The starting design is a 70-residue minibinder whose three helices sit against a helical patch of its target, an HMA domain-containing protein from Bacteroidota.

Starting design: SEAARRAEADRLLREIQPMVDAIVANASRKDLIELARVMRRVIRLEKSQRTKRKLRRMLRKVERKIRAMQ

Target: MKTENILVANLKCSGCANTITNKVGELKGIHSVVVDPEKDMVTVNYEESLSRDIITAKLLSLGYPEATAENGLLTQLKSYASCMIGRMAK

Co-folded model of the target and the binder:
Amino acid sequence: MKTENILVANLKCSGCANTITNKVGELKGIHSVVVDPEKDMVTVNYEESLSRDIITAKLLSLGYPEATAENGLLTQLKSYASCMIGRMAK
Amino acid sequence: SEAARRAEADRLLREIQPMVDAIVANASRKDLIELARVMRRVIRLEKSQRTKRKLRRMLRKVERKIRAMQ
């Protein structure tokens, strides 16, 4: 079991946590996902058969690149859309 | 390269389109107004006229829905 703290960009709206928790939690091998918007952090506990790269690729696909990665205007719009979709999933 | 950046933008726009469509279909009026505001800002800052045109088409869908919900 591994724990990873991942700093991400675009973690701003109330629906972001729902989207991230649901979509990252769907990956086989994920045991928990905790989102801390105040720290721009996603914390995952996962089985060693899953990799950090798969987790970060999933976050990127949702619009949440790692803090050091490219973060263009379209990626930022995608993150906002992900957040809104997450608010609707309640 | 310019070709790679264009391909990446097109890929992102293809991914964003169904998300916007889902939001238009299901979101509150308040959330649609927020989305429109964000999209207008992105359009203003975007340098590519091609990307601006595609985003404006999406924005028109959002704006039409807002008007229909009054």
């Amino acid at each position: 079991m591994k724990t990873e703290n991942i700093l991400v960009a675009n973690l701003k709206c109330s629906g972001c946590a729902n989207t991230i928790t649901n979509k990252v939690g769907e990956l086989k091998g994920i045991h928990s996902v905790v989102v801390d918007p105040e720290k721009d952090m996603v914390t995952v506990n996962y089985e060693e058969s899953l990799s950090r790269d798969i987790i970060t690729a999933k976050l990127l696909s949702l619009g949440y690149p790692e803090a050091t990665a490219e973060n263009g205007l379209l990626t930022q719009l995608k993150s906002y859309a992900s957040c809104m979709i997450g608010r609707m999933a309640k | 390269s310019e070709a790679a950046r264009r391909a990446e933008a097109d890929r992102l726009l293809r991914e964003i389109q169904p998300m916007v469509d889902a939001i238009v279909a299901n979101a509150s009026r308040k959330d649609l107004i927020e989305l429109a505001r964000v999209m207008r800002r992105v359009i203003r800052l975007e340098k590519s006229q091609r990307t601006k045109r595609k985003l404006r088409r999406m924005l028109r869908k959002v704006e039409r829905k807002i008007r229909a919900m009054q």

Binder helix 1 lays L12, L13, I16, M19, I23 and N26 along a largely hydrophobic strip running from target L74 to M88. Helix 2 meets target L73, Y80, M84 and R87, while helix 3 reaches target L74. All structures and binding outcomes here are computational estimates, and none has been measured.

Each trial makes one or more replacements in the parent, meaning the best design so far.

Problem: Binder E15 forms a salt bridge with target K78, N26 rests on target M88, and T51 touches target L74. What does E15W/N26F/T51R do?

Solution: It underperforms in silico and is dropped. W15 and F26 keep the same neighbours, but R51 only grazes L74. The K78 salt bridge disappears, as do binder E34's polar bonds to target Y80 and R87. These losses may explain the result, though no single replacement can be blamed.

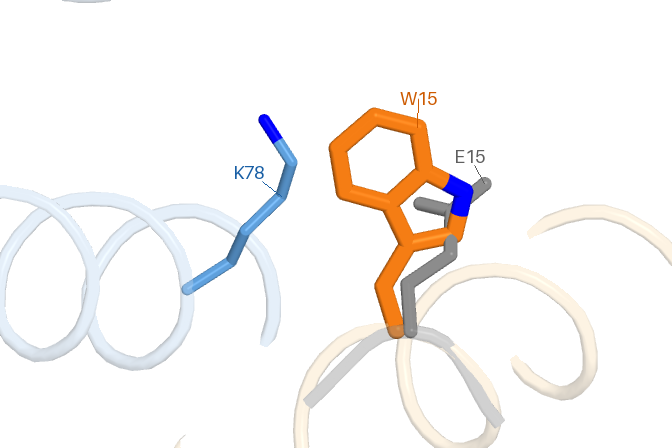
E15W beside target K78, with the old side chain gray, the new one orange and the target blue. Dashes in these pictures mark polar contacts in a single prediction; only those that persist from model to model count as bonds in the text.

Problem: Binder I23, in helix 1, nestles against target A81, M84 and I85. How does I23Y fare?

Solution: The modelled interaction gets weaker, so I23 stays. Tyrosine keeps those contacts and adds target M88, but binder E34 loses its bonds to target Y80 and R87, and binder L35 leaves M84. The larger ring probably disturbs the seating of helix 2.

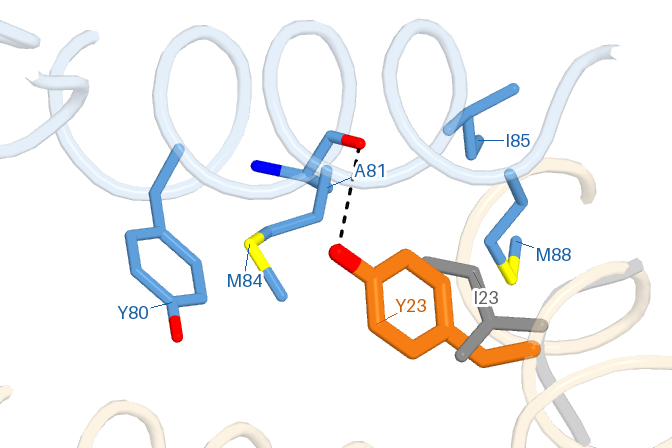
I23Y among target Y80, A81, M84, I85 and M88.

Problem: In helix 1, binder E15 lies against target K78 and pairs with its charge. What happens with E15W alone?

Solution: This design underperforms badly in silico and is discarded, with no reliable pose to inspect. Losing the charge pair may contribute, but the contacts do not explain why the same replacement did less harm alongside N26F/T51R.

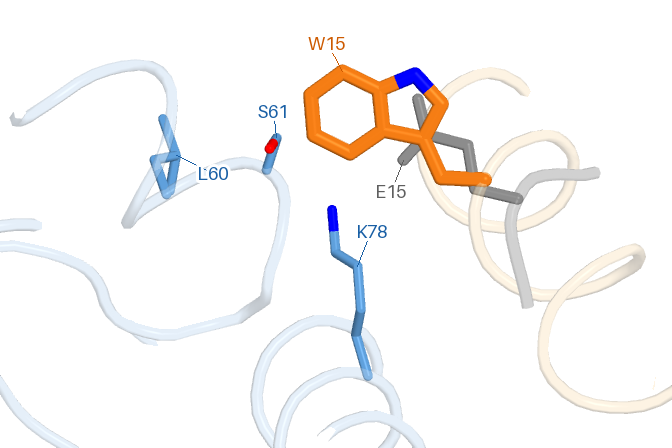
E15W near target L60, S61 and K78.

Problem: Binder D31, in helix 2, touches target M84 and makes a salt bridge with target R87. What follows from D31Y?

Solution: The modelled interaction is about the same, and the parent stands. Y31 lies against target M84, R87 and M88, while binder N26 loses M88. Broader packing plausibly offsets the missing salt bridge.

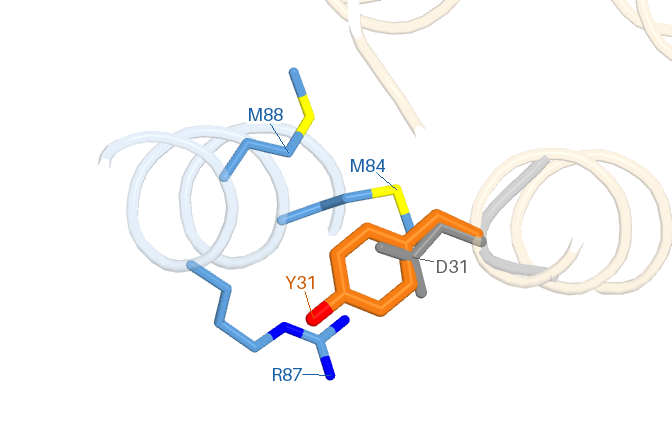
D31Y beside target M84, R87 and M88.

Problem: Binder I16, in helix 1, contacts target L74, L77 and K78. What is the effect of I16L?

Solution: It outperforms the parent in silico and takes its place. L16 keeps L77 and K78 but leaves L74, and binder M39 and V42 now reach L77. Moving the side chain's branch point away from the backbone may let helix 2 settle against this hydrophobic spot, even though binder E34 loses its salt bridge to target R87.

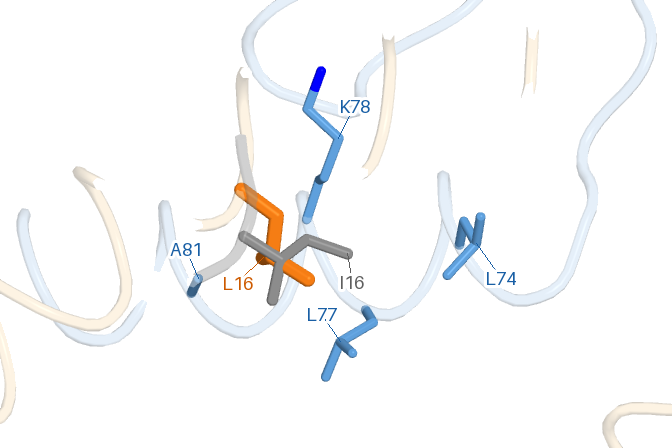
I16L among target L74, L77, K78 and A81.

Problem: Binder I23 still sits against target A81, M84 and I85. How does I23F, an aromatic ring without a hydroxyl, compare?

Solution: The modelled interaction gets much weaker, and isoleucine is retained. No dependable pose emerges. Together with the tyrosine result, this suggests that the site fits a compact aliphatic group better than a broad ring.

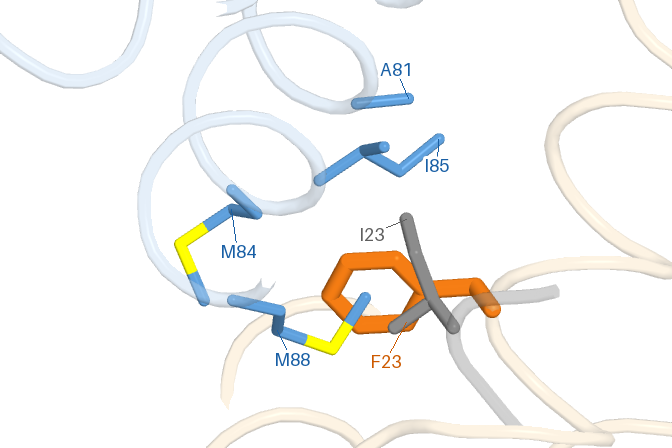
I23F near target A81, M84, I85 and M88.

Problem: Binder M19, in helix 1, spans target K78, A81, S82 and I85. What does M19I change?

Solution: The variant underperforms in silico, so methionine stays. I19 holds only A81, although the salt bridge between binder E34 and target R87 returns. The shorter, branched isoleucine seems to lack the reach that lets methionine cover this surface.

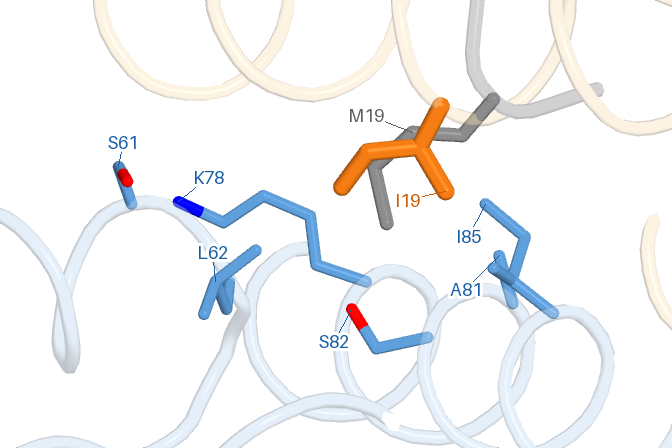
M19I with target S61, L62, K78, A81, S82 and I85.

Problem: Binder L55, in helix 3, leans on target L74. How does L55Y turn out?

Solution: The modelled interaction weakens sharply, and the replacement is rejected. The binder cannot be placed with confidence. A bulky ring may fit poorly where helix 3 meets the target.

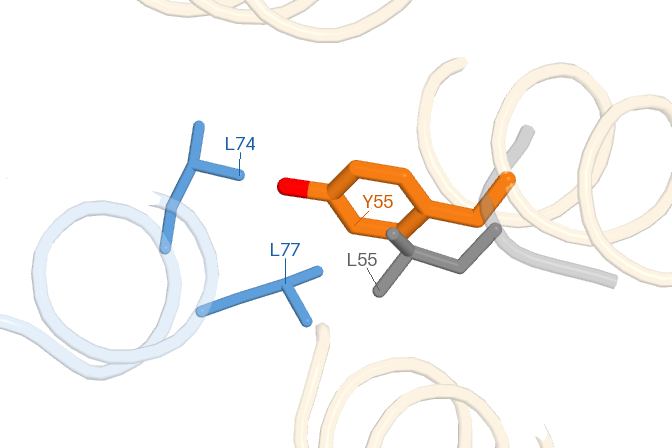
L55Y near target L74 and L77.

Problem: Binder P18, in helix 1, has no consistent contact with the target. What comes of P18D?

Solution: Performance in silico is essentially unchanged, and P18 remains. Aspartate finds no steady partner either. Proline often strains a helix, but exchanging it here brings no evident benefit, perhaps because the position lies outside the interface.

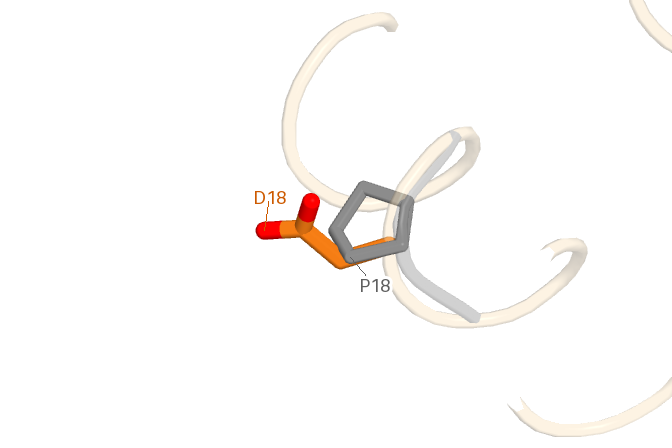
P18D, with no target residue close enough to be drawn.

Problem: Binder A22, in helix 1, only brushes target M88. What does the larger side chain of A22F do?

Solution: It underperforms in silico and is not kept. F22 makes real contact with target I85 and M88, so the contacts alone do not explain the decline. The ring may crowd a space better suited to alanine.

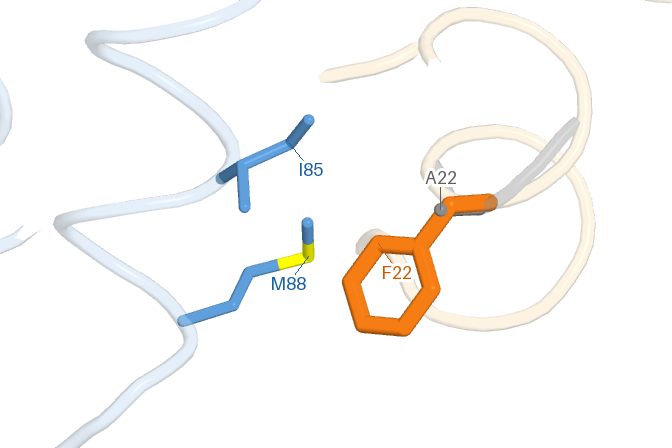
A22F beside target I85 and M88.

Problem: Binder L55 is still the leucine touching target L74. How does L55F fare?

Solution: It underperforms by a wide margin in silico, again without a trustworthy pose, and leucine stays. Since phenylalanine and tyrosine behave alike, ring size or shape is a likelier cause than the hydroxyl.

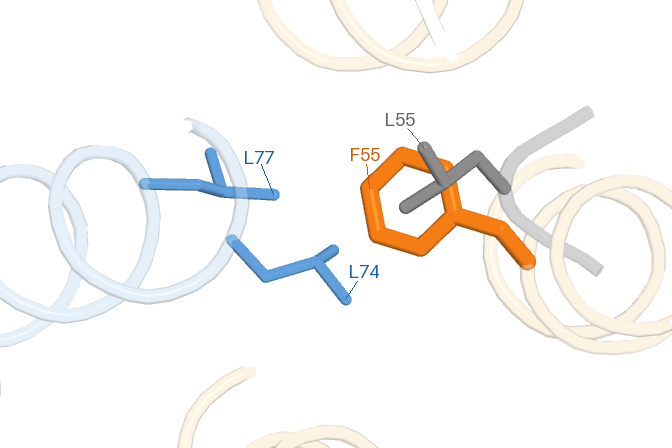
L55F near target L74 and L77.

Problem: Binder N26, at the end of helix 1, rests on target M88. What is the result of N26Y?

Solution: The modelled interaction holds roughly level, leaving the parent in place. Y26 also rests on M88 and gains no other partner, so its extra surface apparently goes unused.

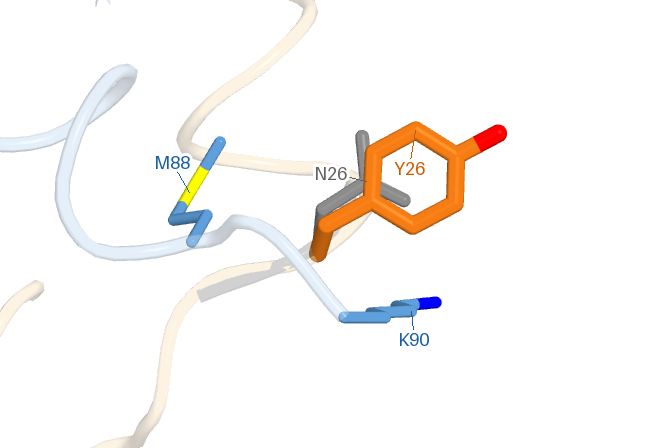
N26Y near target M88 and K90.

Problem: Along binder helix 2, D31 touches target M84 and pairs with target R87, V38 meets target Y80, and L45 meets target L73. What does D31Y/V38E/L45R do?

Solution: The modelled interaction gets stronger, and this becomes the parent. Y31 covers target M84, R87 and M88, while E38 and R45 keep Y80 and L73, presumably through their nonpolar stems. Binder I23 and A27 take over M88 from N26, and binder E34 regains its salt bridge to R87. Better packing at this end may help, but D31Y alone was neutral in an earlier parent, so the credit belongs to the set.

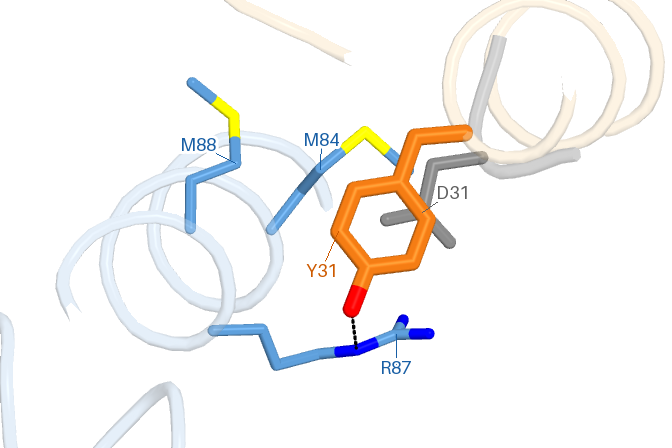
D31Y against target M84, R87 and M88.

Problem: Also in binder helix 2, E34 pairs with target R87, L35 contacts target Y80 and M84, and E38 lies on Y80. How does E34Q/L35V/E38K compare?

Solution: The combination underperforms in silico and is set aside. Q34 loses the salt bridge and merely skims Y80 and M84, V35 keeps only M84, and K38 stays on Y80. Binder I23, A27 and Y31 all lose target M88. Lost charge pairing and thinner packing could both matter, but their effects cannot be separated.

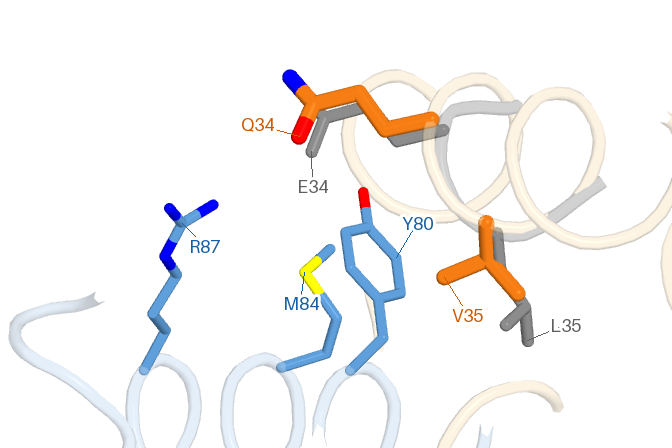
L35V and E34Q near target Y80, M84 and R87.

Problem: Binder E15 and E34 form salt bridges with target K78 and R87, respectively, and binder A22 grazes target M88. What happens with E15N/A22L/E34L?

Solution: A weaker modelled interaction leaves the parent unchanged. L22 reaches target I85, but N15 makes only faint contact with target S61 and K78, as does L34 with target Y80 and M84. Giving up the salt bridges is a plausible cause, though bulk at position 22 may also contribute.

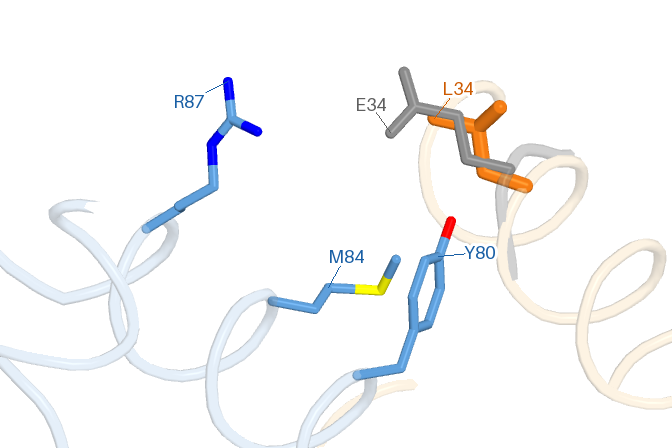
E34L near target Y80, M84 and R87.

Problem: Binder L12, in helix 1, makes a hydrophobic contact with target L74. What is the effect of L12E?

Solution: It outperforms the parent in silico and is carried forward. E12 still touches L74, adds hydrogen bonds to target T75, including its backbone, and forms a salt bridge with target K78. Binder M19 also gains target L62 and I85 while leaving S82. Glutamate likely suits this spot because its stem preserves the packing while its carboxylate engages polar groups that leucine cannot.

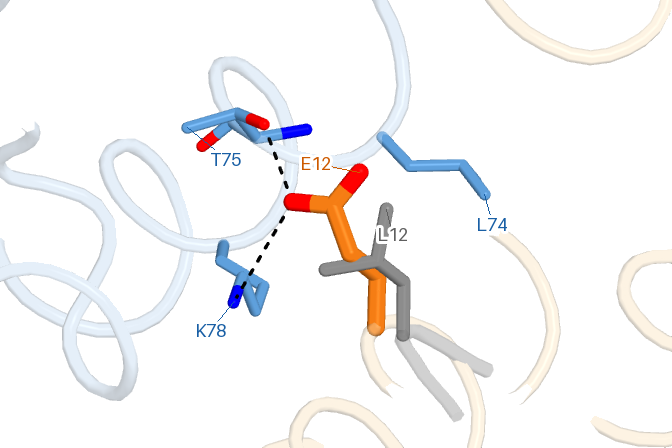
L12E beside target L74, T75 and K78.

The best design overall carries L12E/I16L/D31Y/V38E/L45R. It far outperforms the starting design in silico, and its interface is predicted with confidence.

Final design: SEAARRAEADRELRELQPMVDAIVANASRKYLIELAREMRRVIRREKSQRTKRKLRRMLRKVERKIRAMQ

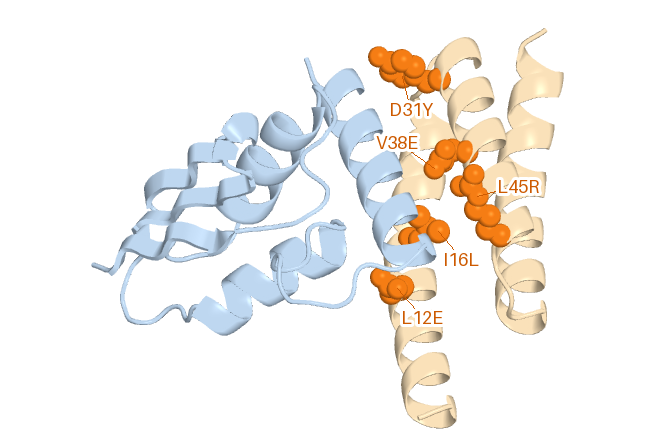
The final complex, with the target pale blue, the binder pale orange and side chains that differ from the start as orange spheres.

For this target, the predictions favor an aliphatic core flanked by acidic side chains. In the core, leucine at binder position 16 joins M39 and V42 on target L77. A long, flexible methionine at 19 and a compact isoleucine at 23 cover the surface around target A81 and I85. Binder L35 meets target Y80 and M84, and binder L13 and L55 hold target L74.

Around that core, the favored pattern places glutamates at binder positions 12 and 15 near target K78, with E12 also bonding to target T75, and another at 34 facing target R87. Binder Y31, E38 and R45 are favored as a group, while positions 18 and 26 appear indifferent to the single replacements tried.

The predictions argue against aromatic rings at binder positions 15, 22, 23 and 55, against shortening M19 to isoleucine, and against combinations that remove the glutamate salt bridges. They reward fit and charge pairing more than added bulk.